Interviewer: The target's very first residue, a methionine, forms part of the binding site. The target is a Pseudoalteromonas protein containing a type IV restriction endonuclease Mrr domain, and the binder is an 89-residue minibinder.

Target sequence: MWFITTLKEPYKFYNKNGIPILVSEIEWTNCIYDADGDVVGECSPSVIKNKQQALLALVGAGVFGFPSKSEAKEFAKGLKLKTWNYLQLG

Starting binder: SRQTEREVRQALADVFRRAGSPDDAIAGVENLLMFVPIFADSLAGQRALYKAIREDIPRLAKQKGLSDEVLNELLGKAQRRIDEVDAAQ

Folding the sequences together gives this model.
């Protein structure tokens, strides 16, 4: 699933009507974990720690997602956003 | 899994709780239904999640004060997904 974001710290997401929504339930990390849960590296920028939890938090908050990047792009164009980023979950 | 079903039911409740209009509720339910295949990779698992959504819709819609027309539309959307799974099996 694909979501439109704009990066203005914190990340902004959008509902179907283009209203910006902040989703505080998403957990971010700069850590790379192995199968045992041990840190084996670092990443930048930060990434979502639990993709399933984040996806459900976004949907529950009213953030609208799309099955393809092209549909997400058309959504962003329809909102007349000057710039945007893509977030893929799932 | 029971954990996944519980999380999906909570997301559905949040959709209704945060909706500012009937259209918000409809859009949120459509979006949740679209995401179900991400949470379950089997048709049986998907069907269980669609059924859980359909089961909770009447209570949540009533609590939100939505019309019977909106309620029936939401139930139809969930039922259509169940029917699609049943046809694929």
């Amino acid at each position: 699933m694909w979501f439109i974001t704009t990066l203005k710290e914190p990340y902004k997401f959008y509902n179907k009507n283009g209203i910006p929504i902040l989703v505080s339930e998403i957990e971010w990390t700069n850590c790379i974990y192995d199968a045992d849960g041990d840190v084996v590296g670092e990443c930048s920028p930060s990434v979502i720690k639990n993709k399933q939890q984040a996806l459900l938090a976004l949907v529950g908050a009213g953030v609208f997602g799309f099955p393809s990047k092209s549909e997400a792009k058309e959504f962003a164009k329809g909102l007349k956003l000057k710039t945007w980023n893509y977030l893929q979950l799932g | 899994s029971r954990q996944t079903e519980r999380e999906v039911r909570q997301a559905l409740a949040d959709v209704f709780r945060r909706a500012g209009s009937p259209d918000d509720a409809i859009a949120g339910v459509e979006n949740l239904l679209m995401f179900v295949p991400i949470f379950a990779d089997s048709l049986a698992g998907q069907r269980a999640l669609y059924k859980a959504i359909r089961e909770d819709i009447p209570r949540l819609a009533k609590q939100k004060g939505l019309s019977d027309e909106v309620l029936n539309e939401l139930l139809g959307k969930a039922q259509r997904r169940i029917d699609e799974v049943d046809a694929a099996q």

Designer: Every structure and every effect on binding here is computed rather than measured. Each variant makes a substitution in the binder and is compared with the running best, initially the starting design.

Interviewer: Is the Arg18Tyr variant a better binder than the starting design?

Designer: Yes, it's predicted to be better, and it becomes the running best. In the binder's first helix, Arg18 forms a salt bridge with target Glu25 and rests against target Ala61. Tyrosine gives those up and only grazes target Gly60, so the contacts don't explain the gain.

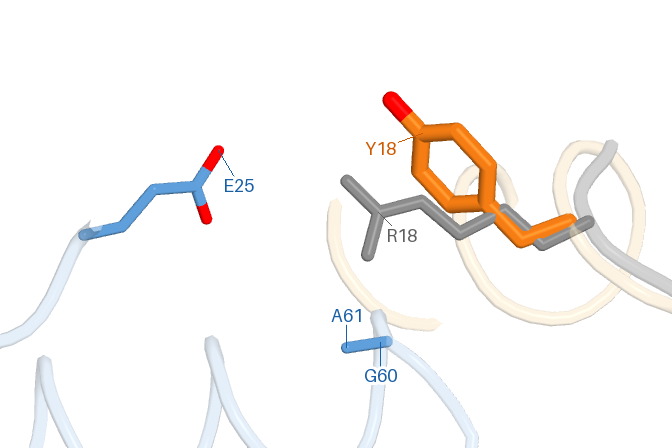
Arg18Tyr near target Glu25, Gly60 and Ala61, with the old side chain gray, the new one orange and target residues blue. Here and below, any dashes link polar atoms that lie close in one sampled model; the text goes by what most predictions agree on, which may be fewer bonds.

Interviewer: What happens to binding if we go with Asp24Glu?

Designer: It's predicted to be roughly unchanged, so Asp24 stays. From the binder's second helix, aspartate just brushes target Asn15 and Asn17. Glutamate, longer by a methylene, reaches far enough to hydrogen-bond with Asn15, but that brings no clear advantage in this design.

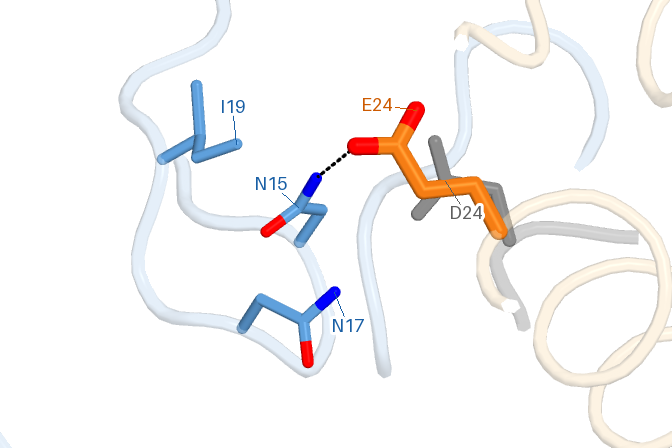
Asp24Glu beside target Asn15, Asn17 and Ile19.

Interviewer: Is Ala11Met likely to be harmful to binding?

Designer: Yes, it's predicted to be very harmful, and we keep alanine. Ala11, in the binder's first helix, sits against target Leu56. With methionine, no reliable bound arrangement emerges. The helix probably lies so close to the target here that a methyl group fits and a long side chain doesn't, even a hydrophobic one.

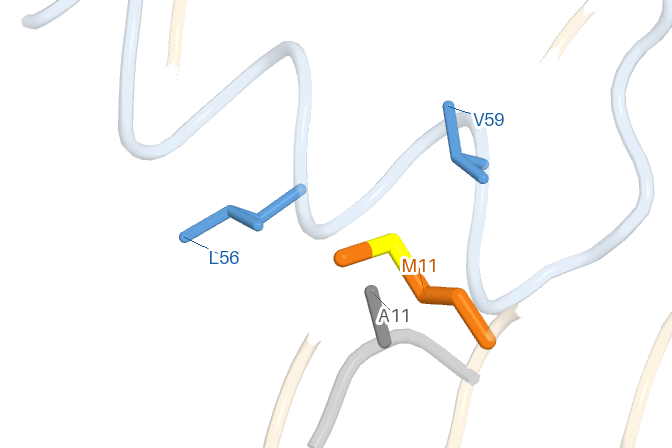
Ala11Met with target Leu56 and Val59.

Interviewer: Does the binder bind the target better with Asn31Tyr?

Designer: No, predicted binding is worse, so asparagine stays. Asn31, in the binder's second helix, lies against target Phe64 and hydrogen-bonds to the backbone of target Gly65. Tyrosine meets target Val59 and bonds to the target backbone at Val63 and Gly65, but the binder shifts.

Binder Thr4 gains a hydrogen bond to target Gln52, and binder Glu7 touches target Gln53. Meanwhile binder Val15, Ala27 and Met34 lose their respective contacts with target Val59, Lys16 and Pro67, and binder Asp14 nears the like charge of target Glu25. Making room for the ring seems to cost more than it returns.

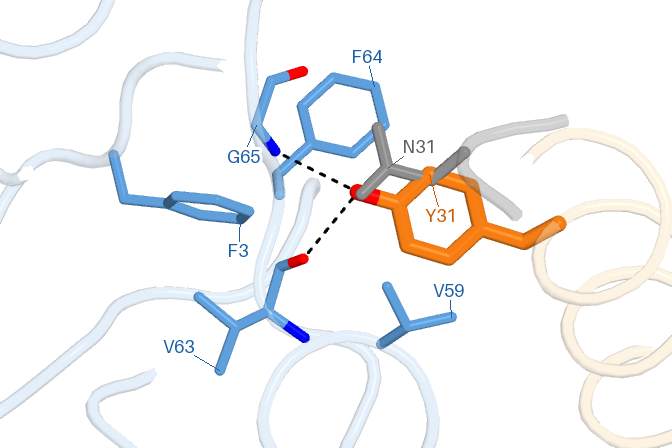
Asn31Tyr among target Phe3, Val59, Val63, Phe64 and Gly65.

Interviewer: Rate Asp14Glu as positive, negative or null for affinity.

Designer: Negative, by the prediction, so it's left out. Asp14, in the binder's first helix, rests on target Gly60, and glutamate does the same with the same charge. The extra length may be awkward so near the target's backbone, but the contacts show no cause.

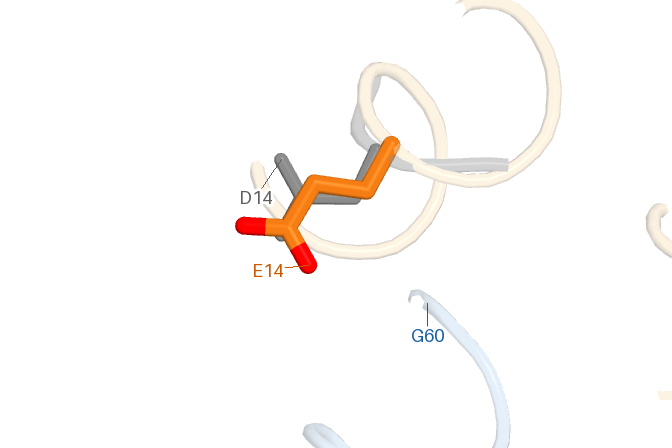
Asp14Glu next to target Gly60.

Interviewer: Is the Phe35Tyr variant a better binder than the running best?

Designer: No, it's predicted to be far poorer, and it's dropped. Phe35 reaches from the binder's second helix into a largely hydrophobic patch of target Met1, Phe3, Leu55, Val59 and Gly65. The tyrosine variant can't be placed on the target with confidence. Its added hydroxyl plausibly lacks both room and a hydrogen-bonding partner to compensate for leaving water.

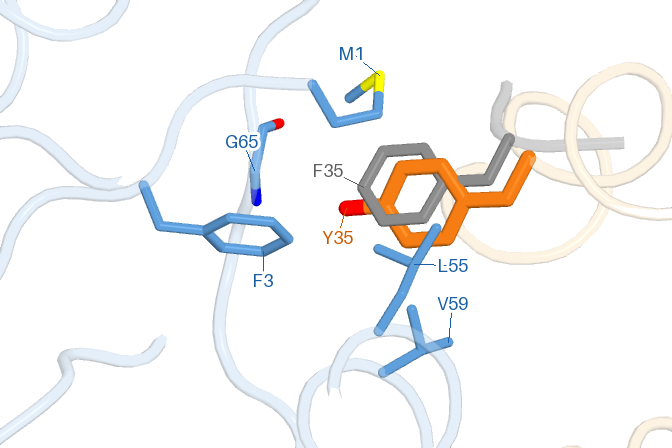
Phe35Tyr among target Met1, Phe3, Leu55, Val59 and Gly65.

Interviewer: What happens to binding with Glu30Trp?

Designer: Very little in the prediction, so Glu30 stays. This glutamate in the binder's second helix skims target Lys16, whereas tryptophan lies against target Phe64. Pairing aromatic rings can help, but this contact may be too peripheral to matter.

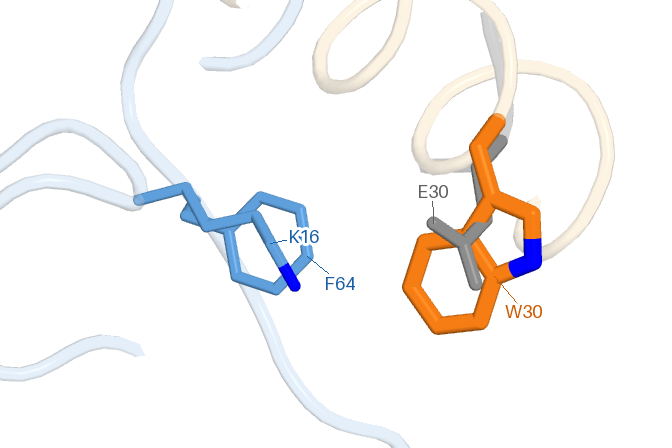
Glu30Trp near target Lys16 and Phe64.

Interviewer: Is Phe35Ile likely to harm binding?

Designer: No, it's predicted to be strongly beneficial, and it joins Tyr18 in the running best. Isoleucine keeps the ring's contacts with target Met1, Leu55 and Val59 while giving up Phe3 and Gly65. Nearby, binder Ile38 leaves target Met1 and gains a backbone hydrogen bond to target Gln52.

My inference is that a smaller hydrophobic side chain lets the helix settle more comfortably. A tight, nonpolar space would also account for the tyrosine result. Touching more of the target needn't mean fitting it better.

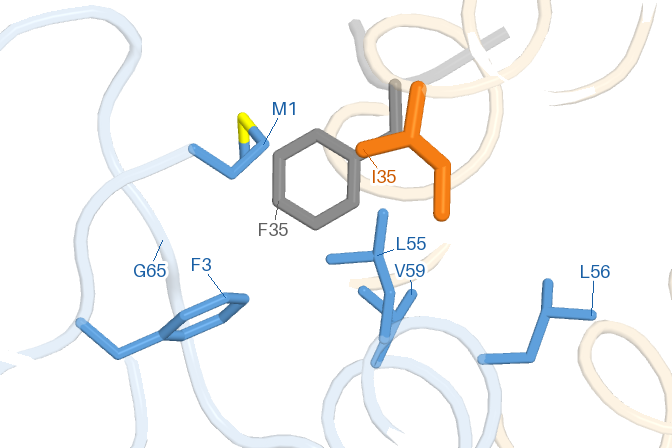
Phe35Ile with target Met1, Phe3, Leu55, Leu56, Val59 and Gly65.

Interviewer: Does the binder do better with Asn31Val?

Designer: No, modelled binding is about the same, and Asn31 remains. Valine keeps the contact with target Phe64 and adds target Val59, but its side chain can't hydrogen-bond to target Gly65. Binder Met34 also loses touch with target Pro67. Hydrophobic packing may offset those losses, and a compact residue seems easier to accommodate here than tyrosine.

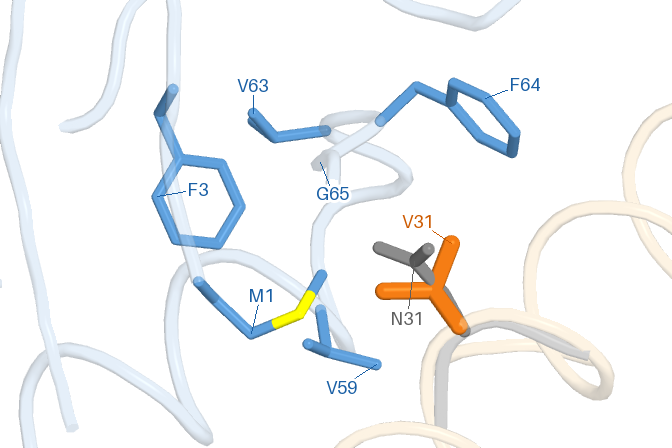
Asn31Val among target Met1, Phe3, Val59, Val63, Phe64 and Gly65.

Interviewer: With Ile35 now in the binder, rate Asp24Glu as positive, negative or null.

Designer: Positive for predicted affinity, and it enters the running best. Where aspartate only brushes target Asn15 and Asn17, glutamate now hydrogen-bonds to both and lies against Asn17. Binder Asp23 also gains contact with target Lys16 and a hydrogen bond to target Asn17, while binder Asn31 meets target Met1.

Asparagine amides are good hydrogen-bond donors for a carboxylate within reach. The same substitution is neutral alongside binder Phe35, so Ile35 may position the helix to make the extra length useful.

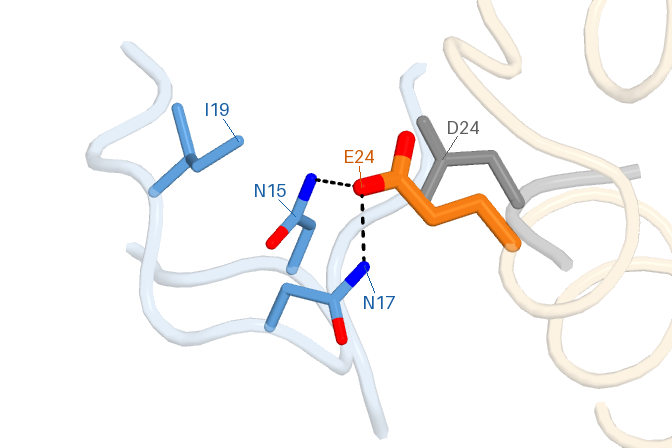
Asp24Glu in the Ile35 binder, beside target Asn15, Asn17 and Ile19.

Interviewer: Is the Phe39Leu variant better than the running best?

Designer: No, they're predicted to be on par, so we keep Phe39. From the binder's second helix, its ring contacts target Gln52, Leu55 and Leu56, and leucine loses Leu55. Binder Ile35 picks up target Leu56, while binder Ile38 loses its backbone bond to target Gln52. A smaller hydrophobic residue apparently covers this surface adequately.

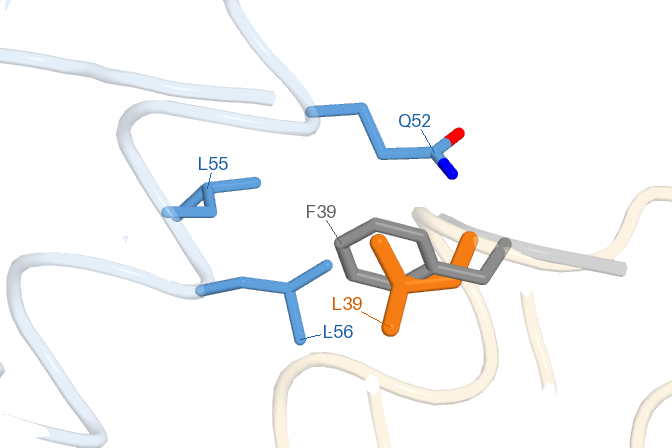
Phe39Leu against target Gln52, Leu55 and Leu56.

Interviewer: What happens if we restore the arginine, with Tyr18Arg?

Designer: Computed binding is roughly unchanged, and Tyr18 stays. Tyrosine only grazes target Gly60 and Ala61. Arginine settles against Ala61, without the salt bridge it has in the starting design. Tyrosine's earlier advantage doesn't show here, so it appears to depend on the rest of the binder.

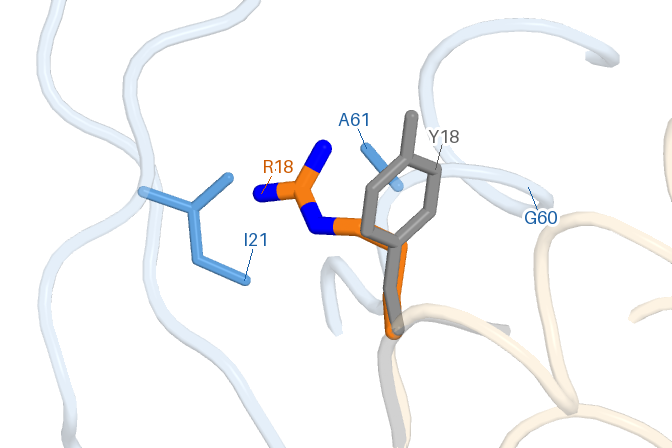
Tyr18Arg near target Ile21, Gly60 and Ala61.

Interviewer: Is Ala48Glu likely to be harmful?

Designer: No, it's expected to be neutral, and it isn't carried forward. The position lies in the binder's third helix, where neither alanine nor glutamate makes lasting contact with the target. The new charge probably has nothing there to attract or repel.

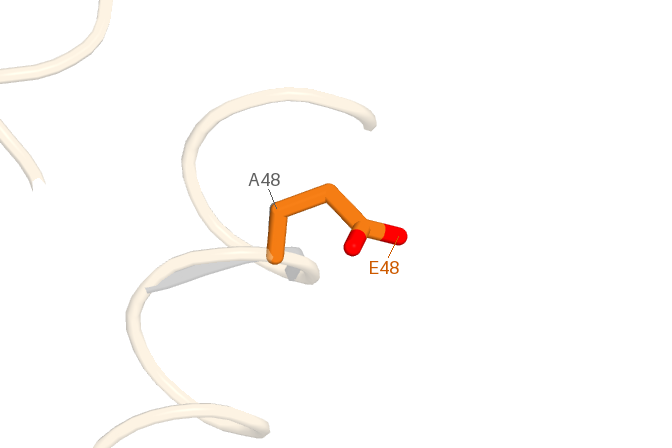
Ala48Glu, with the old binder laid onto the new pose and no target residue close enough to draw.

Interviewer: Does the binder bind better with Ile38Lys?

Designer: No, about the same in the prediction, so Ile38 stays. In the binder's second helix, it touches target Leu55 and Gly90 and makes that backbone hydrogen bond to target Gln52. Lysine loses Leu55 but keeps the rest. A backbone bond needs no particular side chain, and lysine's hydrocarbon stem may supply some packing while its charge stays in water.

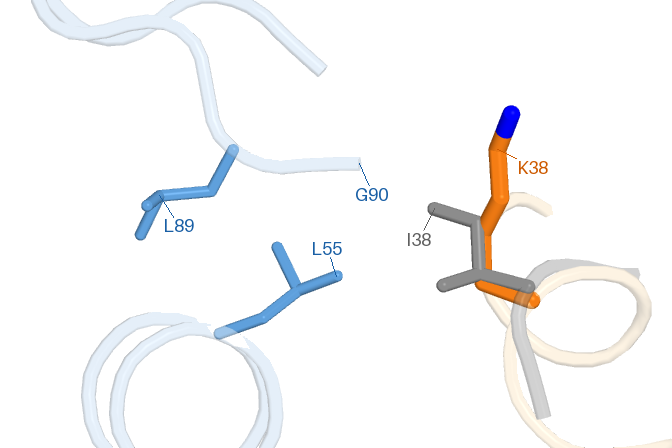
Ile38Lys beside target Leu55, Leu89 and Gly90.

Interviewer: How would you rate Asp14Ile for affinity: positive, negative or null?

Designer: Negative, as modelled, so aspartate remains. Isoleucine keeps the contact with target Gly60 and adds target Trp28 and Tyr33. Binder Gln10 also meets that tyrosine, and binder Arg17 bonds to the backbone of target Gly37. However, binder Val15 trades its backbone hydrogen bond with target Gly60 for simple packing, and binder Glu24 no longer lies against target Asn17.

The new contacts may pull the binder out of a better seat. Since glutamate also fares worse, aspartate's small size may matter here.

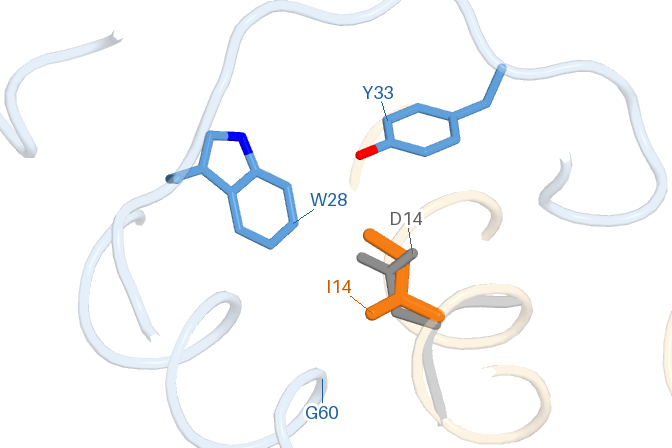
Asp14Ile near target Trp28, Tyr33 and Gly60, with the old binder laid onto the new pose.

Interviewer: Is the Glu7Trp variant a better binder than the running best?

Designer: No, the predictions put them level, and Glu7 stays. In the running best, this first-helix glutamate hardly reaches target Leu56. Tryptophan makes fuller contact with that leucine, a reasonable hydrophobic match, but perhaps too near the edge of the interface to help.

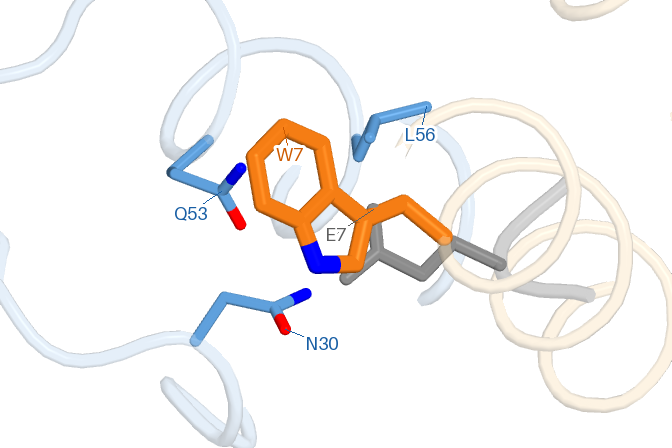
Glu7Trp near target Asn30, Gln53 and Leu56.

Interviewer: What happens to binding if we go with Ala27Glu?

Designer: It's predicted to get much weaker, so we keep alanine. Ala27, in the binder's second helix, nestles against target Lys16 and Phe64. Glutamate might seem a natural partner for the lysine, yet it retains only Phe64. Binder Asp23 loses its hold on target Lys16 and Asn17, and binder Glu24 loses its hydrogen bond to target Asn15. The larger, charged side chain probably pushes this part of the helix away from the target loop.

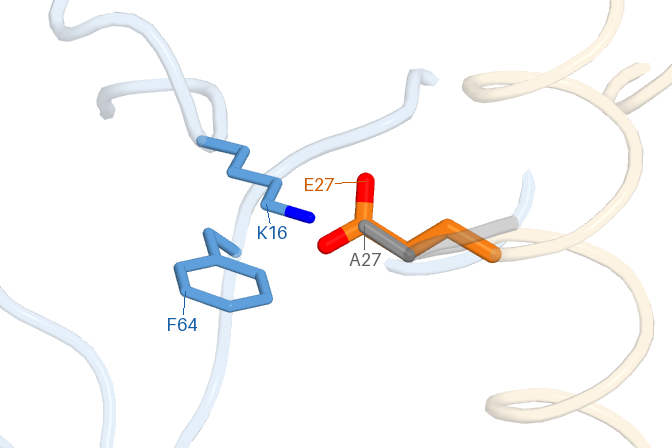
Ala27Glu beside target Lys16 and Phe64.

Interviewer: Is Asn31Tyr likely to be harmful in the present running best?

Designer: Yes, severely so in the prediction, and Asn31 stays. The asparagine now fits among target Met1, Val59, Phe64 and Gly65, still bonded to the Gly65 backbone. With tyrosine there is no dependable model of the complex. The ring is unfavorable in both settings, and the closer fit here may leave it even less room.

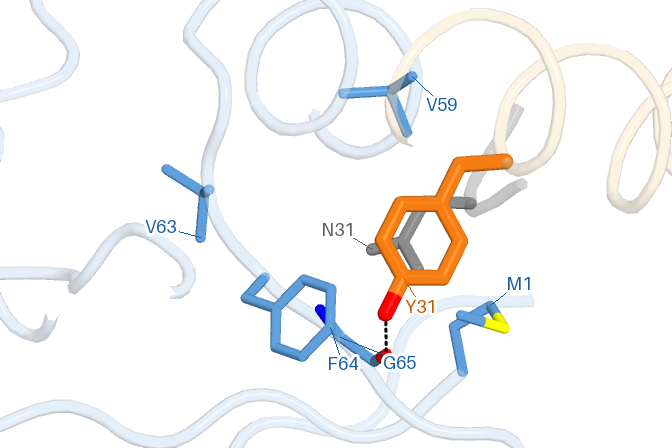
Asn31Tyr with target Met1, Val59, Val63, Phe64 and Gly65.

Interviewer: Does the binder bind the target better with Leu32Phe?

Designer: No, it's predicted to bind worse, so leucine stays. Leu32, in the binder's second helix, rests on target Val59. Phenylalanine keeps that contact and reaches target Leu56, but the neighboring binder Asn31 loses touch with target Val59. The added bulk may disturb the fit next door.

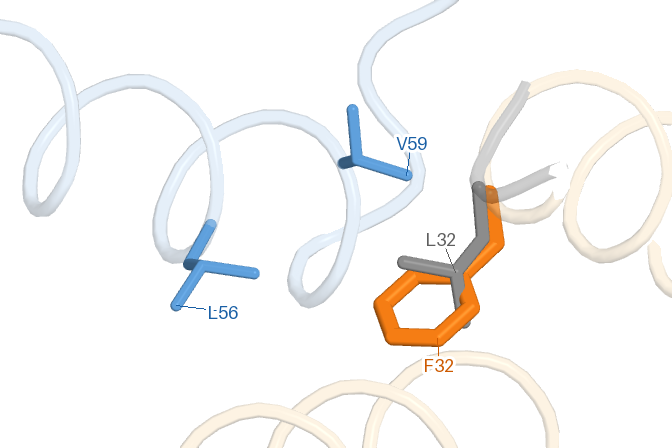
Leu32Phe against target Leu56 and Val59.

Interviewer: Which design is best overall?

Designer: The one carrying Arg18Tyr, Asp24Glu and Phe35Ile. It's predicted to bind far better than the starting design, and its interface is modelled with confidence.

Final binder: SRQTEREVRQALADVFRYAGSPDEAIAGVENLLMIVPIFADSLAGQRALYKAIREDIPRLAKQKGLSDEVLNELLGKAQRRIDEVDAAQ

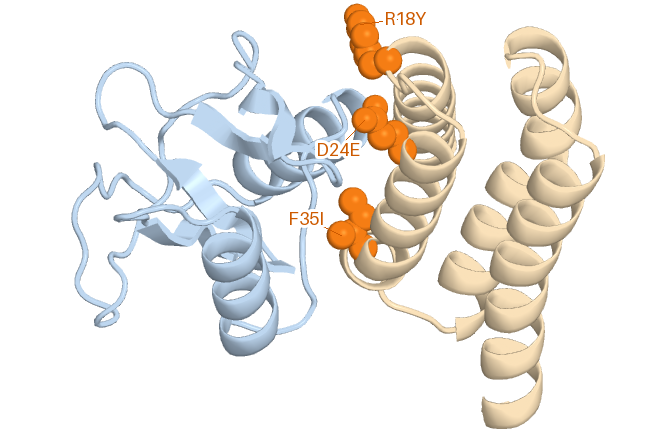
The whole final complex, with the target pale blue, the binder pale orange and side chains that differ from the start as orange spheres.

Interviewer: What does this target want from a binder?

Designer: The predictions favor closely fitted hydrophobic side chains over target Met1, Leu55, Leu56 and Val59. On the binder, that means isoleucine at 35, leucine at 32 and a small alanine at 11, with either phenylalanine or leucine at 39. Binder Val15 and Met34 add packing, though no variant tests them.

Along the target's loops, they favor alanine at binder position 27 and a compact asparagine or valine at 31. With binder Ile35 present, glutamate is preferred at 24, where it reaches target Asn15 and Asn17. At binder position 14, facing target Gly60, aspartate does better than glutamate or isoleucine. Binder positions 7, 30, 38 and 48 tolerate the substitutions tried, and in the final design position 18 takes tyrosine or arginine about equally well.

What the predictions argue against is extra bulk where the binder already sits close: methionine at 11, glutamate at 27, tyrosine at 31, and aromatic rings at 32 or 35.